# Minibinder designs against the YbeY endoribonuclease of Chloroflexus aurantiacus

The binder covers a long, mixed surface of its target, the endoribonuclease YbeY: a nonpolar patch, a stretch of acidic loop, and a groove lined with histidines. YbeY is a conserved bacterial, metal-dependent enzyme. The structures and binding outcomes on this page all come from computation; none has been measured.

Target sequence: MIYTIEVQLDEGITADSELVERAAAAVLAAEQMPEGCEVGIRITTDDELHRLNRDFRGVDAPTDVLSFADDGHDSRFVVAPDQPRYLGDIAISYQRVLAQAAEYGHSPARELAYLTVHGVLHLLGYDHEQGPAEAARMRTREEEIMTILGLPRE

Starting design, a minibinder of 85 residues: MTVDEFIEEFLKFFKKFGFPLRRFFKRAYKEMMKLIEENEGNEEKVLEELEEFFDEFEEDLERRKKRIKASSSSSSGSSEDLSRR

Here is the predicted structure of the unmutated complex.
């Protein structure tokens, strides 16, 4: 694999980490990202996502995925440009994966892959909150990548 | 605030954030320790530099916090999730 996808599962979670790796890599490949790009992904709980949402975004509400982009600007804390390009981190609630899969009537694997794709697209600058055109652009891209993964919308 | 107290404050931030932005925090820790070492023997200068360091760190962290994205709007459970059907 020409990308580095670090997947961490919290204790007691039995999610398909190989699928998460493939989904993230598929996004990076589809977006023609250079070799050596890195993404960190943590599969964790509702409680942890709630805490992260509250502590980092000031939103005291549940969420299913959070994307923490690591985009460099001129500061003493910027990673040097000649190092592997670290794109950022993603946290996903596996409890939300299972609940949403059941609610939507598709497999937990499809939902896990979808949230992974969604999260990585955010790291790359897609933002569905910037208006209807941007939302449609992101949704179209998500569907294209899910099709590449063999998990199309049904 | 003492040098040790500055280090303890930074480690509290690192513990709180644990996973996300790990490389930002690791770089910041490295820069903090370098600053302390380079000014070894001049505690007043170390403390002055640490205050500046924390101001810069907090500004950078706040900028990064503003870039954090969720699957939906600031409220959870959006209609967009249902449209994935």
């Amino acid at each position: 694999m020409i990308y580095t996808i670090e997947v961490q599962l919290d204790e007691g979670i039995t999610a398909d980490s190989e699928l998460v790796e493939r989904a993230a890599a598929a996004v990076l490949a589809a977006e023609q990202m250079p070799e050596g790009c890195e993404v960190g992904i943590r599969i964790t709980t509702d409680d942890e996502l709630h805490r992260l949402n509250r502590d980092f975004r000031g939103v005291d509400a549940p969420t299913d995925v959070l994307s923490f982009a690591d985009d460099g600007h001129d500061s003493r804390f910027v990673v040097a440009p000649d190092q592997p390009r670290y794109l950022g981190d993603i946290a996903i609630s596996y409890q939300r994966v299972l609940a949403q899969a059941a609610e939507y009537g598709h497999s937990p694997a499809r939902e896990l892959a979808y949230l992974t794709v969604h999260g990585v697209l955010h790291l790359l600058g897609y933002d569905h909150e910037q208006g209807p055109a941007e939302a449609a652009r992101m949704r179209t891209r998500e569907e294209e990548i899910m099709t590449i993964l063999g998990l199309p919308r049904e | 605030m003492t040098v040790d107290e500055f280090i303890e404050e930074f480690l509290k931030f690192f513990k709180k954030f644990g996973f996300p932005l790990r490389r930002f925090f690791k770089r910041a820790y490295k820069e903090m320790m370098k600053l302390i070492e380079e000014n070894e023997g001049n505690e007043e200068k170390v403390l002055e530099e640490l205050e500046e360091f924390f101001d810069e760190f907090e500004e950078d962290l706040e900028r990064r916090k503003k870039r954090i994205k969720a699957s939906s709007s600031s409220s959870s459970g959006s209609s967009e999730d249902l449209s994935r059907r």

On the target, Leu52, Phe56 and Phe68 form the nonpolar patch. Asp70, Asp71 and Asp74 make the loop strongly negative, with Arg76 and Phe77 beside them. His118, His122 and His128 line the groove, near Tyr114, Arg139 and Glu142. In the starting model, the binder's first helix and the loop after it meet the nonpolar patch, helices 2 and 3 face the acidic loop, and the loop after helix 3 runs toward the histidines. The short tail helix lies near target Tyr104 and Glu111.

Each design below is compared with the parent, the best design so far.

**Design 1.** Ile68Val + Ser71Gly, both in the loop after helix 3. Computed binding goes up, and this design becomes the parent. Ile68 packs against target Phe56, Arg57 and Phe68, and Val68 keeps all three. Ser71 rests on target His118, whereas Gly71 forms a backbone-to-backbone hydrogen bond with target Val65. Elsewhere, binder Arg85 gains a salt bridge with target Asp64. The added polar contacts may account for the gain, but the swaps are not separated.

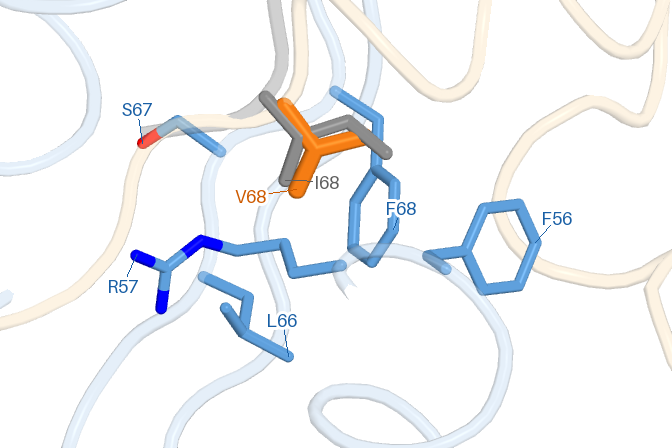
Ile68Val in close-up, with the old side chain in gray, the new one in orange, and target residues Phe56, Arg57, Leu66, Ser67 and Phe68 in blue. Dashes in these pictures mark polar contacts in a single prediction; the description keeps to bonds found in a majority of the models.

**Design 2.** Leu35Trp + Ala70Ile, one in helix 2 and one in the loop after helix 3. Predicted affinity falls sharply, so the parent stays. Leu35 only grazes target Arg76, and Trp35 finds no lasting partner. Ala70 packs on target Arg57; Ile70 keeps that contact, adds Thr63 and Leu66, and gains a backbone hydrogen bond to His122. Binder Arg85 loses its salt bridge with target Asp64. That loss may contribute, but the contacts do not explain so large a drop.

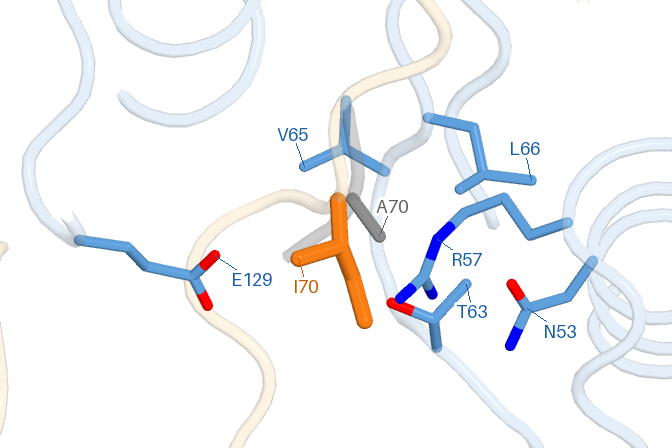
Ala70Ile beside target residues Asn53, Arg57, Thr63, Val65, Leu66 and Glu129.

**Design 3.** Arg64Lys + Ala70Pro + Ser72Tyr, the first in helix 3 and the others in the loop that follows. This combination is predicted to strengthen binding, and it is the new parent. Arg64 pairs with target Asp70, while Lys64 pairs with Asp71 and Asp74. Pro70 keeps the packing on target Arg57, adds Glu129, and gains backbone hydrogen bonds to His118 and His122. Ser72 hydrogen-bonds to target Asp64; Tyr72 instead packs among Tyr114, His118, His128, Arg139 and Glu142, with a hydrogen bond to Glu142. Binder Arg27 also gains salt bridges with target Asp70 and Asp74, while Phe24, Ala28 and Phe53 leave Phe77. A large aromatic side chain with a polar group probably suits this groove, though three swaps share the gain.

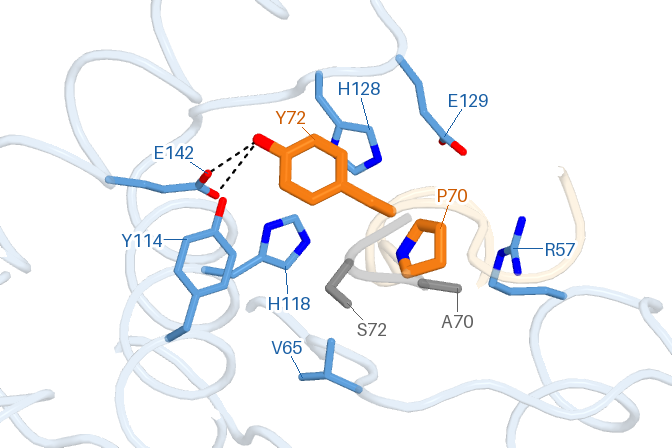
Ala70Pro and Ser72Tyr beside target residues Arg57, Val65, Tyr114, His118, His128, Glu129 and Glu142.

**Design 4.** Val68Gln + Tyr72Ile, both in the loop after helix 3. The pair is expected to hurt binding badly, and the parent is kept. Val68 sits on target Phe56, Arg57 and Phe68, and Tyr72 fills the histidine groove. With both replaced, the model no longer places the binder reliably, so the new contacts cannot be read. A likely reason is that polar Gln fits poorly against the phenylalanines while Ile lacks tyrosine's ring and hydroxyl, but the two effects are not separated.

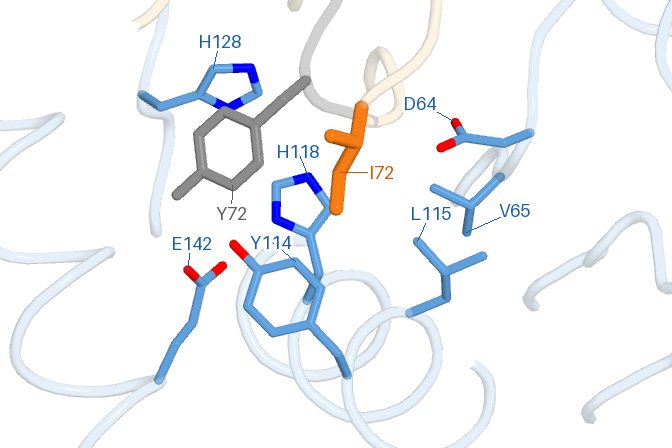
Tyr72Ile beside target residues Asp64, Val65, Tyr114, Leu115, His118, His128 and Glu142.

**Design 5.** Lys16Ile + Lys65Ile + Pro70Gly, in helix 1, helix 3 and the following loop. Computed binding is essentially unchanged, and the parent stays. Ile16 keeps the backbone hydrogen bond to target Arg51 and the packing on Asp55. Ile65 still packs on target Phe56. Gly70 loses Pro70's packing on target Arg57 and Glu129 but keeps the backbone hydrogen bonds to His118 and His122. Those retained bonds may be why the smaller residue is tolerated.

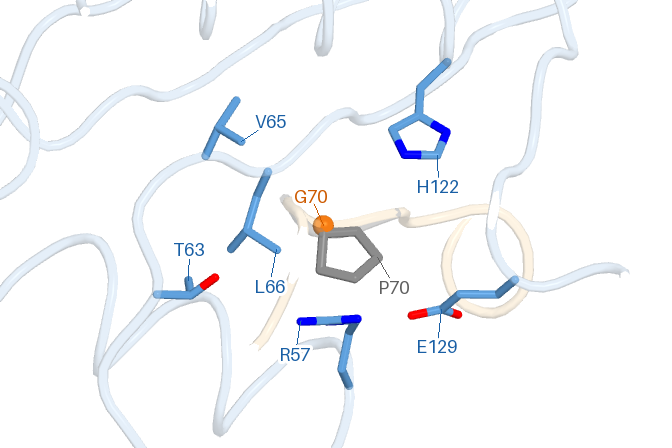
Pro70Gly beside target residues Arg57, Thr63, Val65, Leu66, His122 and Glu129.

**Design 6.** Tyr72Glu + Arg84Pro, in the loop after helix 3 and in the tail helix. Predicted affinity holds about level, so the parent remains. Glu72 keeps only the packing on target His128 and gives up Tyr114 and His118. It gains a salt bridge with target Arg139 but sits close to Glu142, which has the same charge. Arg84 has only fleeting contacts, while Pro84 makes a backbone hydrogen bond to target Arg153. The new charge pair may offset the lost aromatic packing.

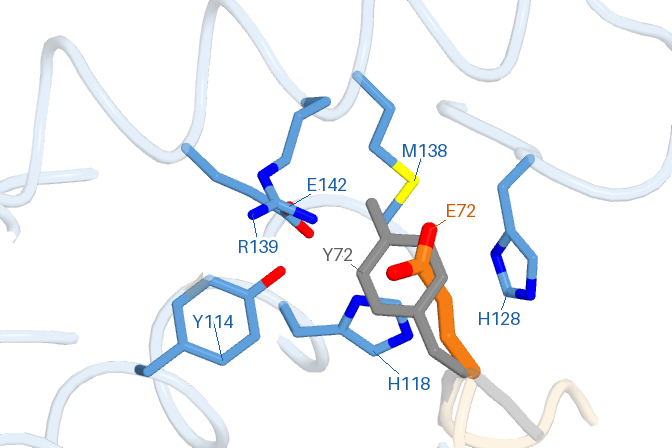
Tyr72Glu beside target residues Tyr114, His118, His128, Met138, Arg139 and Glu142.

**Design 7.** Leu82Ser + Arg84Glu, both in the tail helix. Binding is computed to be no different, and the parent is retained. Leu82 packs on target Tyr104, a contact that Ser82 loses without replacing it. Arg84 merely skims target Arg139, Glu143 and Arg153, but Glu84 packs on Arg139 and forms a salt bridge with it. Opposite charge at 84 plausibly compensates for the loss at 82.

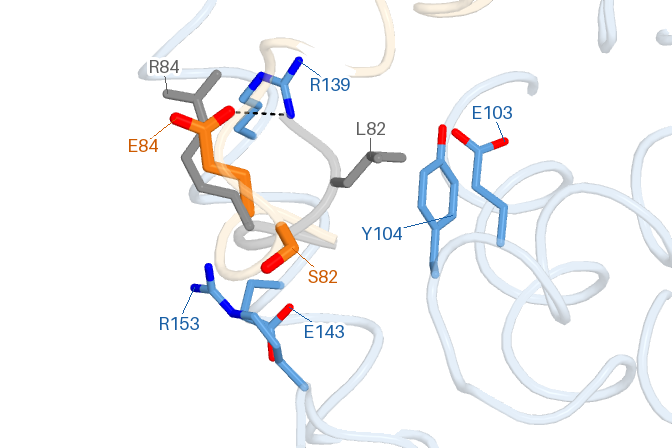
Leu82Ser and Arg84Glu beside target residues Glu103, Tyr104, Arg139, Glu143 and Arg153.

**Design 8.** Leu21Ile + Lys65Glu, in the loop after helix 1 and in helix 3. The pair is computed to be strongly unfavorable, and the parent stands. Both new side chains still pack on target Phe56, as the old ones do. The visible change lies elsewhere: binder Arg27 loses its salt bridges with target Asp70 and Asp74, keeping only a hydrogen bond to the backbone of Arg76. This lost charge pairing may contribute, but the contacts at the swapped positions do not explain the result.

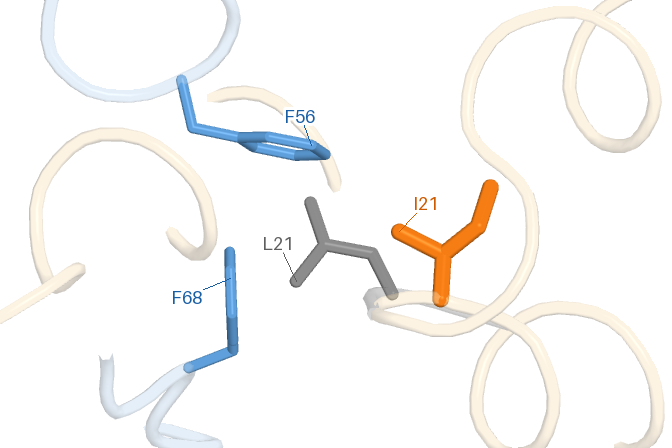
Leu21Ile beside target residues Phe56 and Phe68.

**Design 9.** Glu31Asp + Leu82Phe, in helix 2 and the tail helix. The model predicts weaker binding, and the parent is unchanged. Glu31 packs on target Arg76, which the shorter Asp31 hardly reaches. Leu82 packs on target Tyr104, while Phe82 settles on nothing. The weaker approach to Arg76 may matter, but neither swap is tested alone.

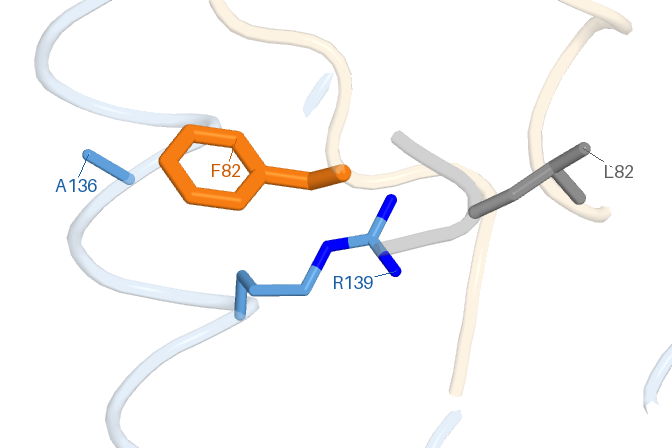
Leu82Phe beside target residues Ala136 and Arg139, with the old binder laid onto the new pose.

**Design 10.** Arg23Leu + Glu49Asp, in helices 2 and 3. Computed binding goes down, leaving the parent in place. Arg23 forms a salt bridge with target Glu38 and packs on Tyr86. Leu23 gives up the salt bridge but packs on Glu38, Val39, Gly40 and Tyr86, with a backbone hydrogen bond to Asp89. Glu49 grazes target Arg76, and Asp49 does not touch the target steadily. The whole binder shifts: Lys16 loses its backbone hydrogen bond to target Arg51, and Phe17 leaves Asp55. This disturbance around helix 1 may be part of the cost, since Leu23 itself has plenty of neighbors.

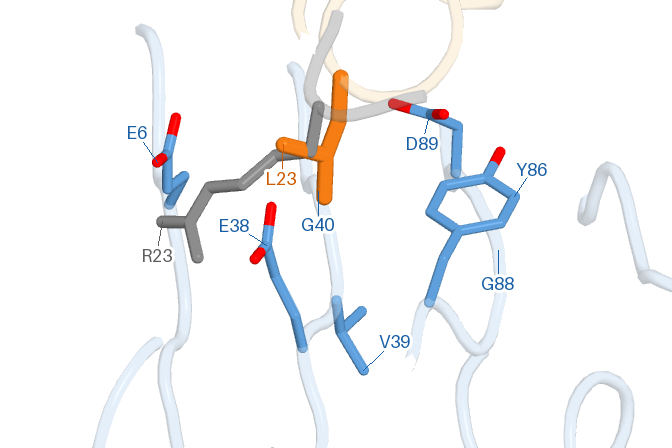
Arg23Leu beside target residues Glu6, Glu38, Val39, Gly40, Tyr86, Gly88 and Asp89, with the old binder laid onto the new pose.

**Design 11.** Phe19Ser + Glu56Asp, in the loop after helix 1 and in helix 3. Predicted affinity rises, and the design takes over as parent. Phe19 packs on target Arg42, whereas Ser19 hydrogen-bonds to it. Asp56 keeps both the packing on target Ser75 and the salt bridge with Arg76. Binder Val68 also gains target Leu66, while Leu82 leaves Tyr104. A small polar residue may suit charged Arg42 better than an aromatic ring, though the share of each swap is unknown.

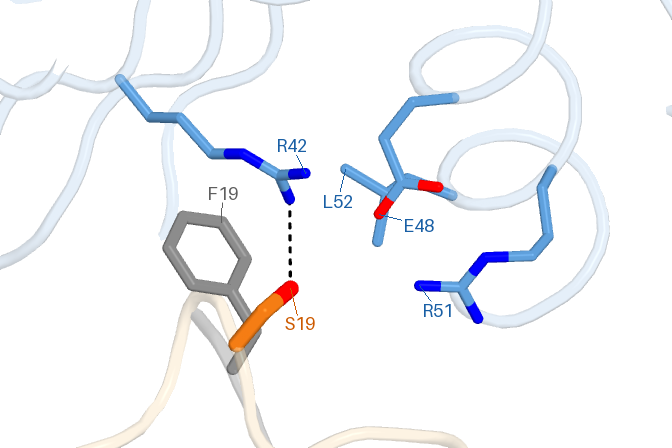
Phe19Ser beside target residues Arg42, Glu48, Arg51 and Leu52.

**Design 12.** Asp56Phe + Pro70Leu, in helix 3 and the loop after it. Together they are predicted to weaken binding by a large margin, and the parent is kept. Asp56 holds target Arg76 in a salt bridge and packs on Ser75; the new phenylalanine only packs on Arg76. Leu70 keeps every contact of Pro70. Binder Arg27 also loses its salt bridge with target Asp70. Losing the negative charge opposite Arg76 is a plausible cause, but Leu70 cannot be cleared.

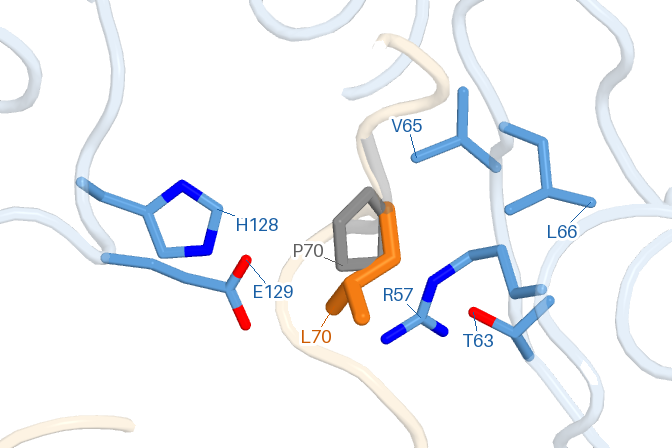
Pro70Leu beside target residues Arg57, Thr63, Val65, Leu66, His128 and Glu129.

**Design 13.** Pro20Lys + Leu21Asp, neighbors in the loop after helix 1. Computed binding drops steeply, so the parent remains. Pro20 packs on target Leu52, Phe56 and Phe68, and Lys20 loses Leu52. Leu21 packs on target Phe56, but Asp21 leaves it and only brushes Tyr86 and Asp89. Ser19 also loses its hydrogen bond to target Arg42. Two charged residues probably sit badly against this nonpolar patch.

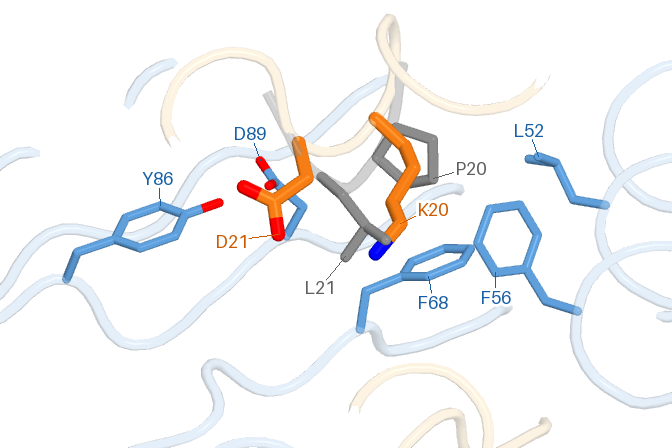
Pro20Lys and Leu21Asp beside target residues Leu52, Phe56, Phe68, Tyr86 and Asp89.

**Design 14.** Arg23His + Lys34Asn, both in helix 2. The prediction barely moves, and the parent stays. His23 loses the salt bridge with target Glu38 but still packs on Tyr86. Position 34 has no steady target contact before or after. The retained packing on Tyr86 may be enough to hold this spot.

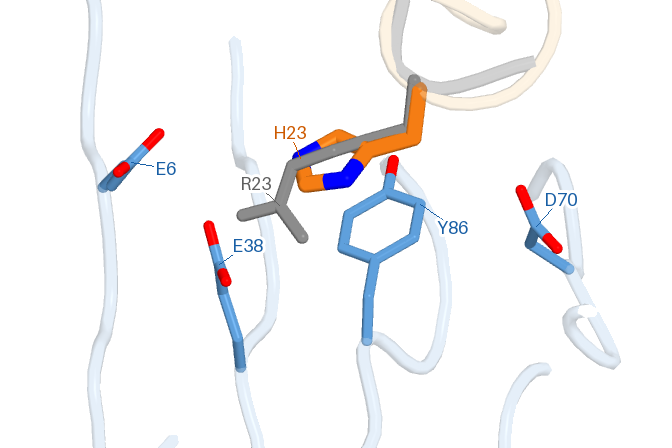
Arg23His beside target residues Glu6, Glu38, Asp70 and Tyr86.

**Design 15.** Arg23His + Asp60Glu, in helices 2 and 3. Predicted affinity is about the same, and the parent is kept. His23 again trades the Glu38 salt bridge for packing on target Tyr86 alone. Asp60 hydrogen-bonds to target Ser75 despite the like charge of nearby Asp74. Glu60 loses Ser75 and sits near both Asp71 and Asp74. Binder Phe24 and Ala28 now pack on target Phe77, which may balance the loss.

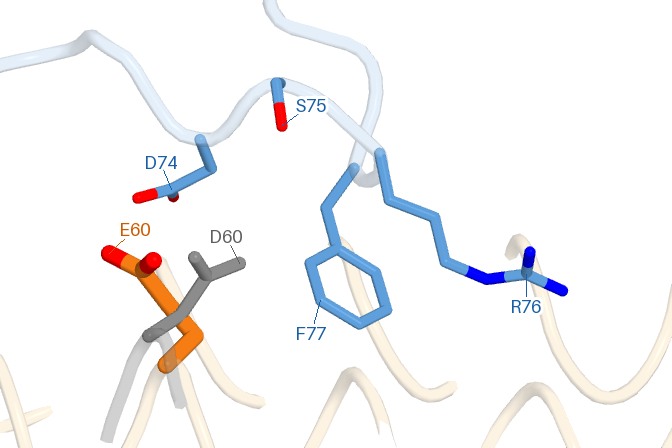
Asp60Glu beside target residues Asp74, Ser75, Arg76 and Phe77.

**Design 16.** Lys64Arg + Arg67Val, both in helix 3. Binding is expected to neither gain nor lose, so the parent holds. Lys64 bridges target Asp70 and Asp74, while Arg64 keeps only Asp70. Arg67 packs on target Asp71, and Val67 makes only slight contact with Ser67 and Ala69. Binder Phe24, Ala28 and Phe53 gain packing on target Phe77. That packing may make up for the weaker charge pairing.

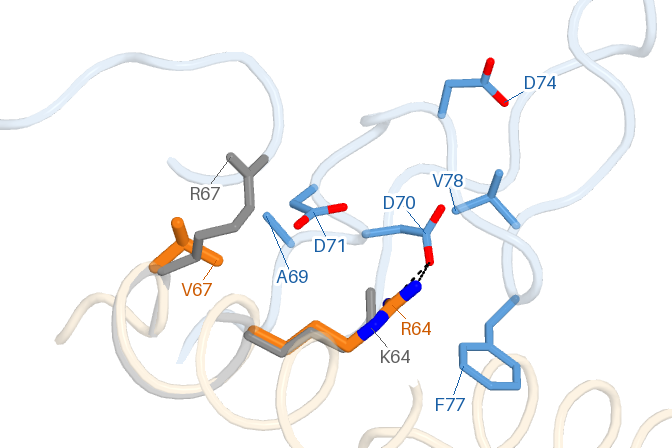
Lys64Arg and Arg67Val beside target residues Ala69, Asp70, Asp71, Asp74, Phe77 and Val78.

**Design 17.** Leu35Lys + Glu49Asn + Asp56Glu, in helices 2 and 3. Computed binding stays level, and so does the parent. Leu35 and Glu49 skim target Arg76, and their replacements lose even that. Glu56 gives up the packing on target Ser75 but keeps the salt bridge with Arg76. Keeping an acid opposite that arginine probably explains the tolerance at 56.

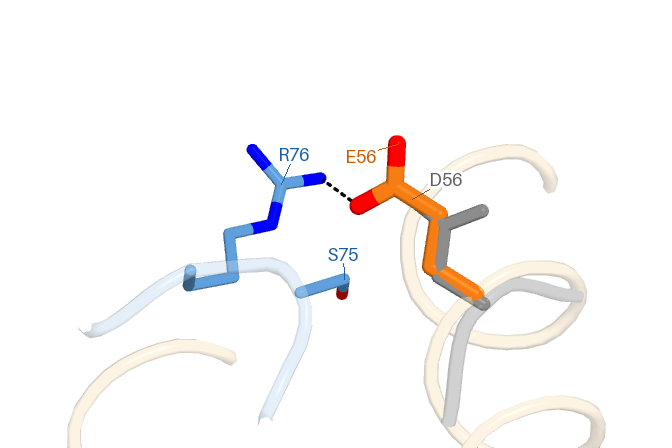
Asp56Glu beside target residues Ser75 and Arg76.

**Design 18.** Phe17Tyr + Arg23His + Arg84Pro, in helix 1, helix 2 and the tail helix. The model sees no real difference, and the parent is not replaced. Tyr17 packs on target Asp55 and Phe56 just as Phe17 does, and His23 keeps Tyr86 without the Glu38 salt bridge. Arg84 packs on target Arg139 despite their like charges, while Pro84 only skims Tyr104, His106 and Arg153. With like charges facing each other, Arg84 may have had little to lose.

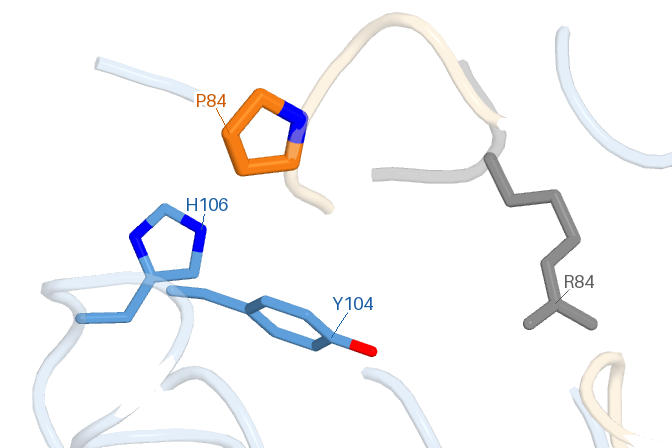
Arg84Pro beside target residues Tyr104 and His106, with the old binder laid onto the new pose.

The best design overall is the parent set by design 11. It carries Phe19Ser, Glu56Asp, Arg64Lys, Ile68Val, Ala70Pro, Ser71Gly and Ser72Tyr, and its predicted affinity is far above that of the starting design.

Final design: MTVDEFIEEFLKFFKKFGSPLRRFFKRAYKEMMKLIEENEGNEEKVLEELEEFFDDFEEDLERKKKRVKPGYSSSSGSSEDLSRR

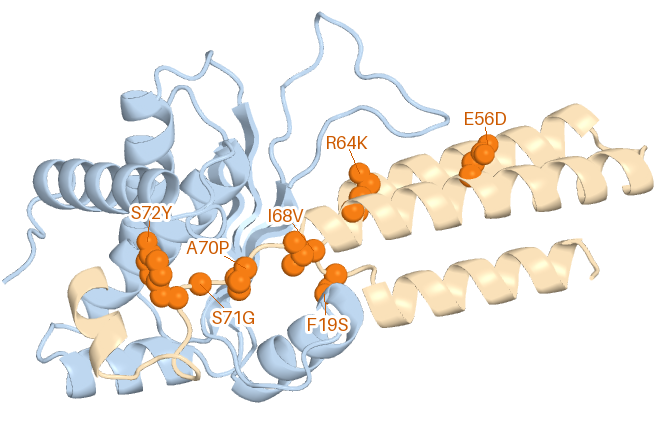
The whole final complex, with the target in pale blue, the binder in pale orange, and the side chains that differ from the start as orange spheres.

## What this target wants from a binder

The predictions favor nonpolar side chains against target Leu52, Phe56 and Phe68. Binder positions 17, 20, 21 and 68 do this work: Phe or Tyr serves at 17, and Val serves at 68. Charge at 20 and 21 together, or Gln at 68 alongside Ile72, goes with a large predicted loss. At 19, next to target Arg42, Ser appears in the better design.

Facing the acidic loop, the predictions favor positive charge at 27 and 64, where Lys and Arg both serve at 64. Opposite target Arg76, position 56 wants an acid: Asp and Glu both hold the salt bridge, while Phe appears only in a much weaker design. At 23, His does as well as Arg, so packing on target Tyr86 seems to count for more than the salt bridge with Glu38. Leu there came with a shifted pose and a loss.

Along the histidine groove, the loop's backbone matters as much as its side chains. Pro or Gly is favored at 70, whereas Ile and Leu appear in much weaker designs even though their contacts look sound, so the reason stays open. Gly at 71 pairs with target Val65. Tyr at 72 is a good choice and Glu a possible one, but Ile is best avoided.

The tail helix tolerates change at 84, and at 82 Ser is accepted while Phe is doubtful. Glu at 65 is also suspect, although Ile is tolerated there. Many of these swaps were tested only in combination, so the cautions at 21, 65, 70 and 82 are leads to test one at a time.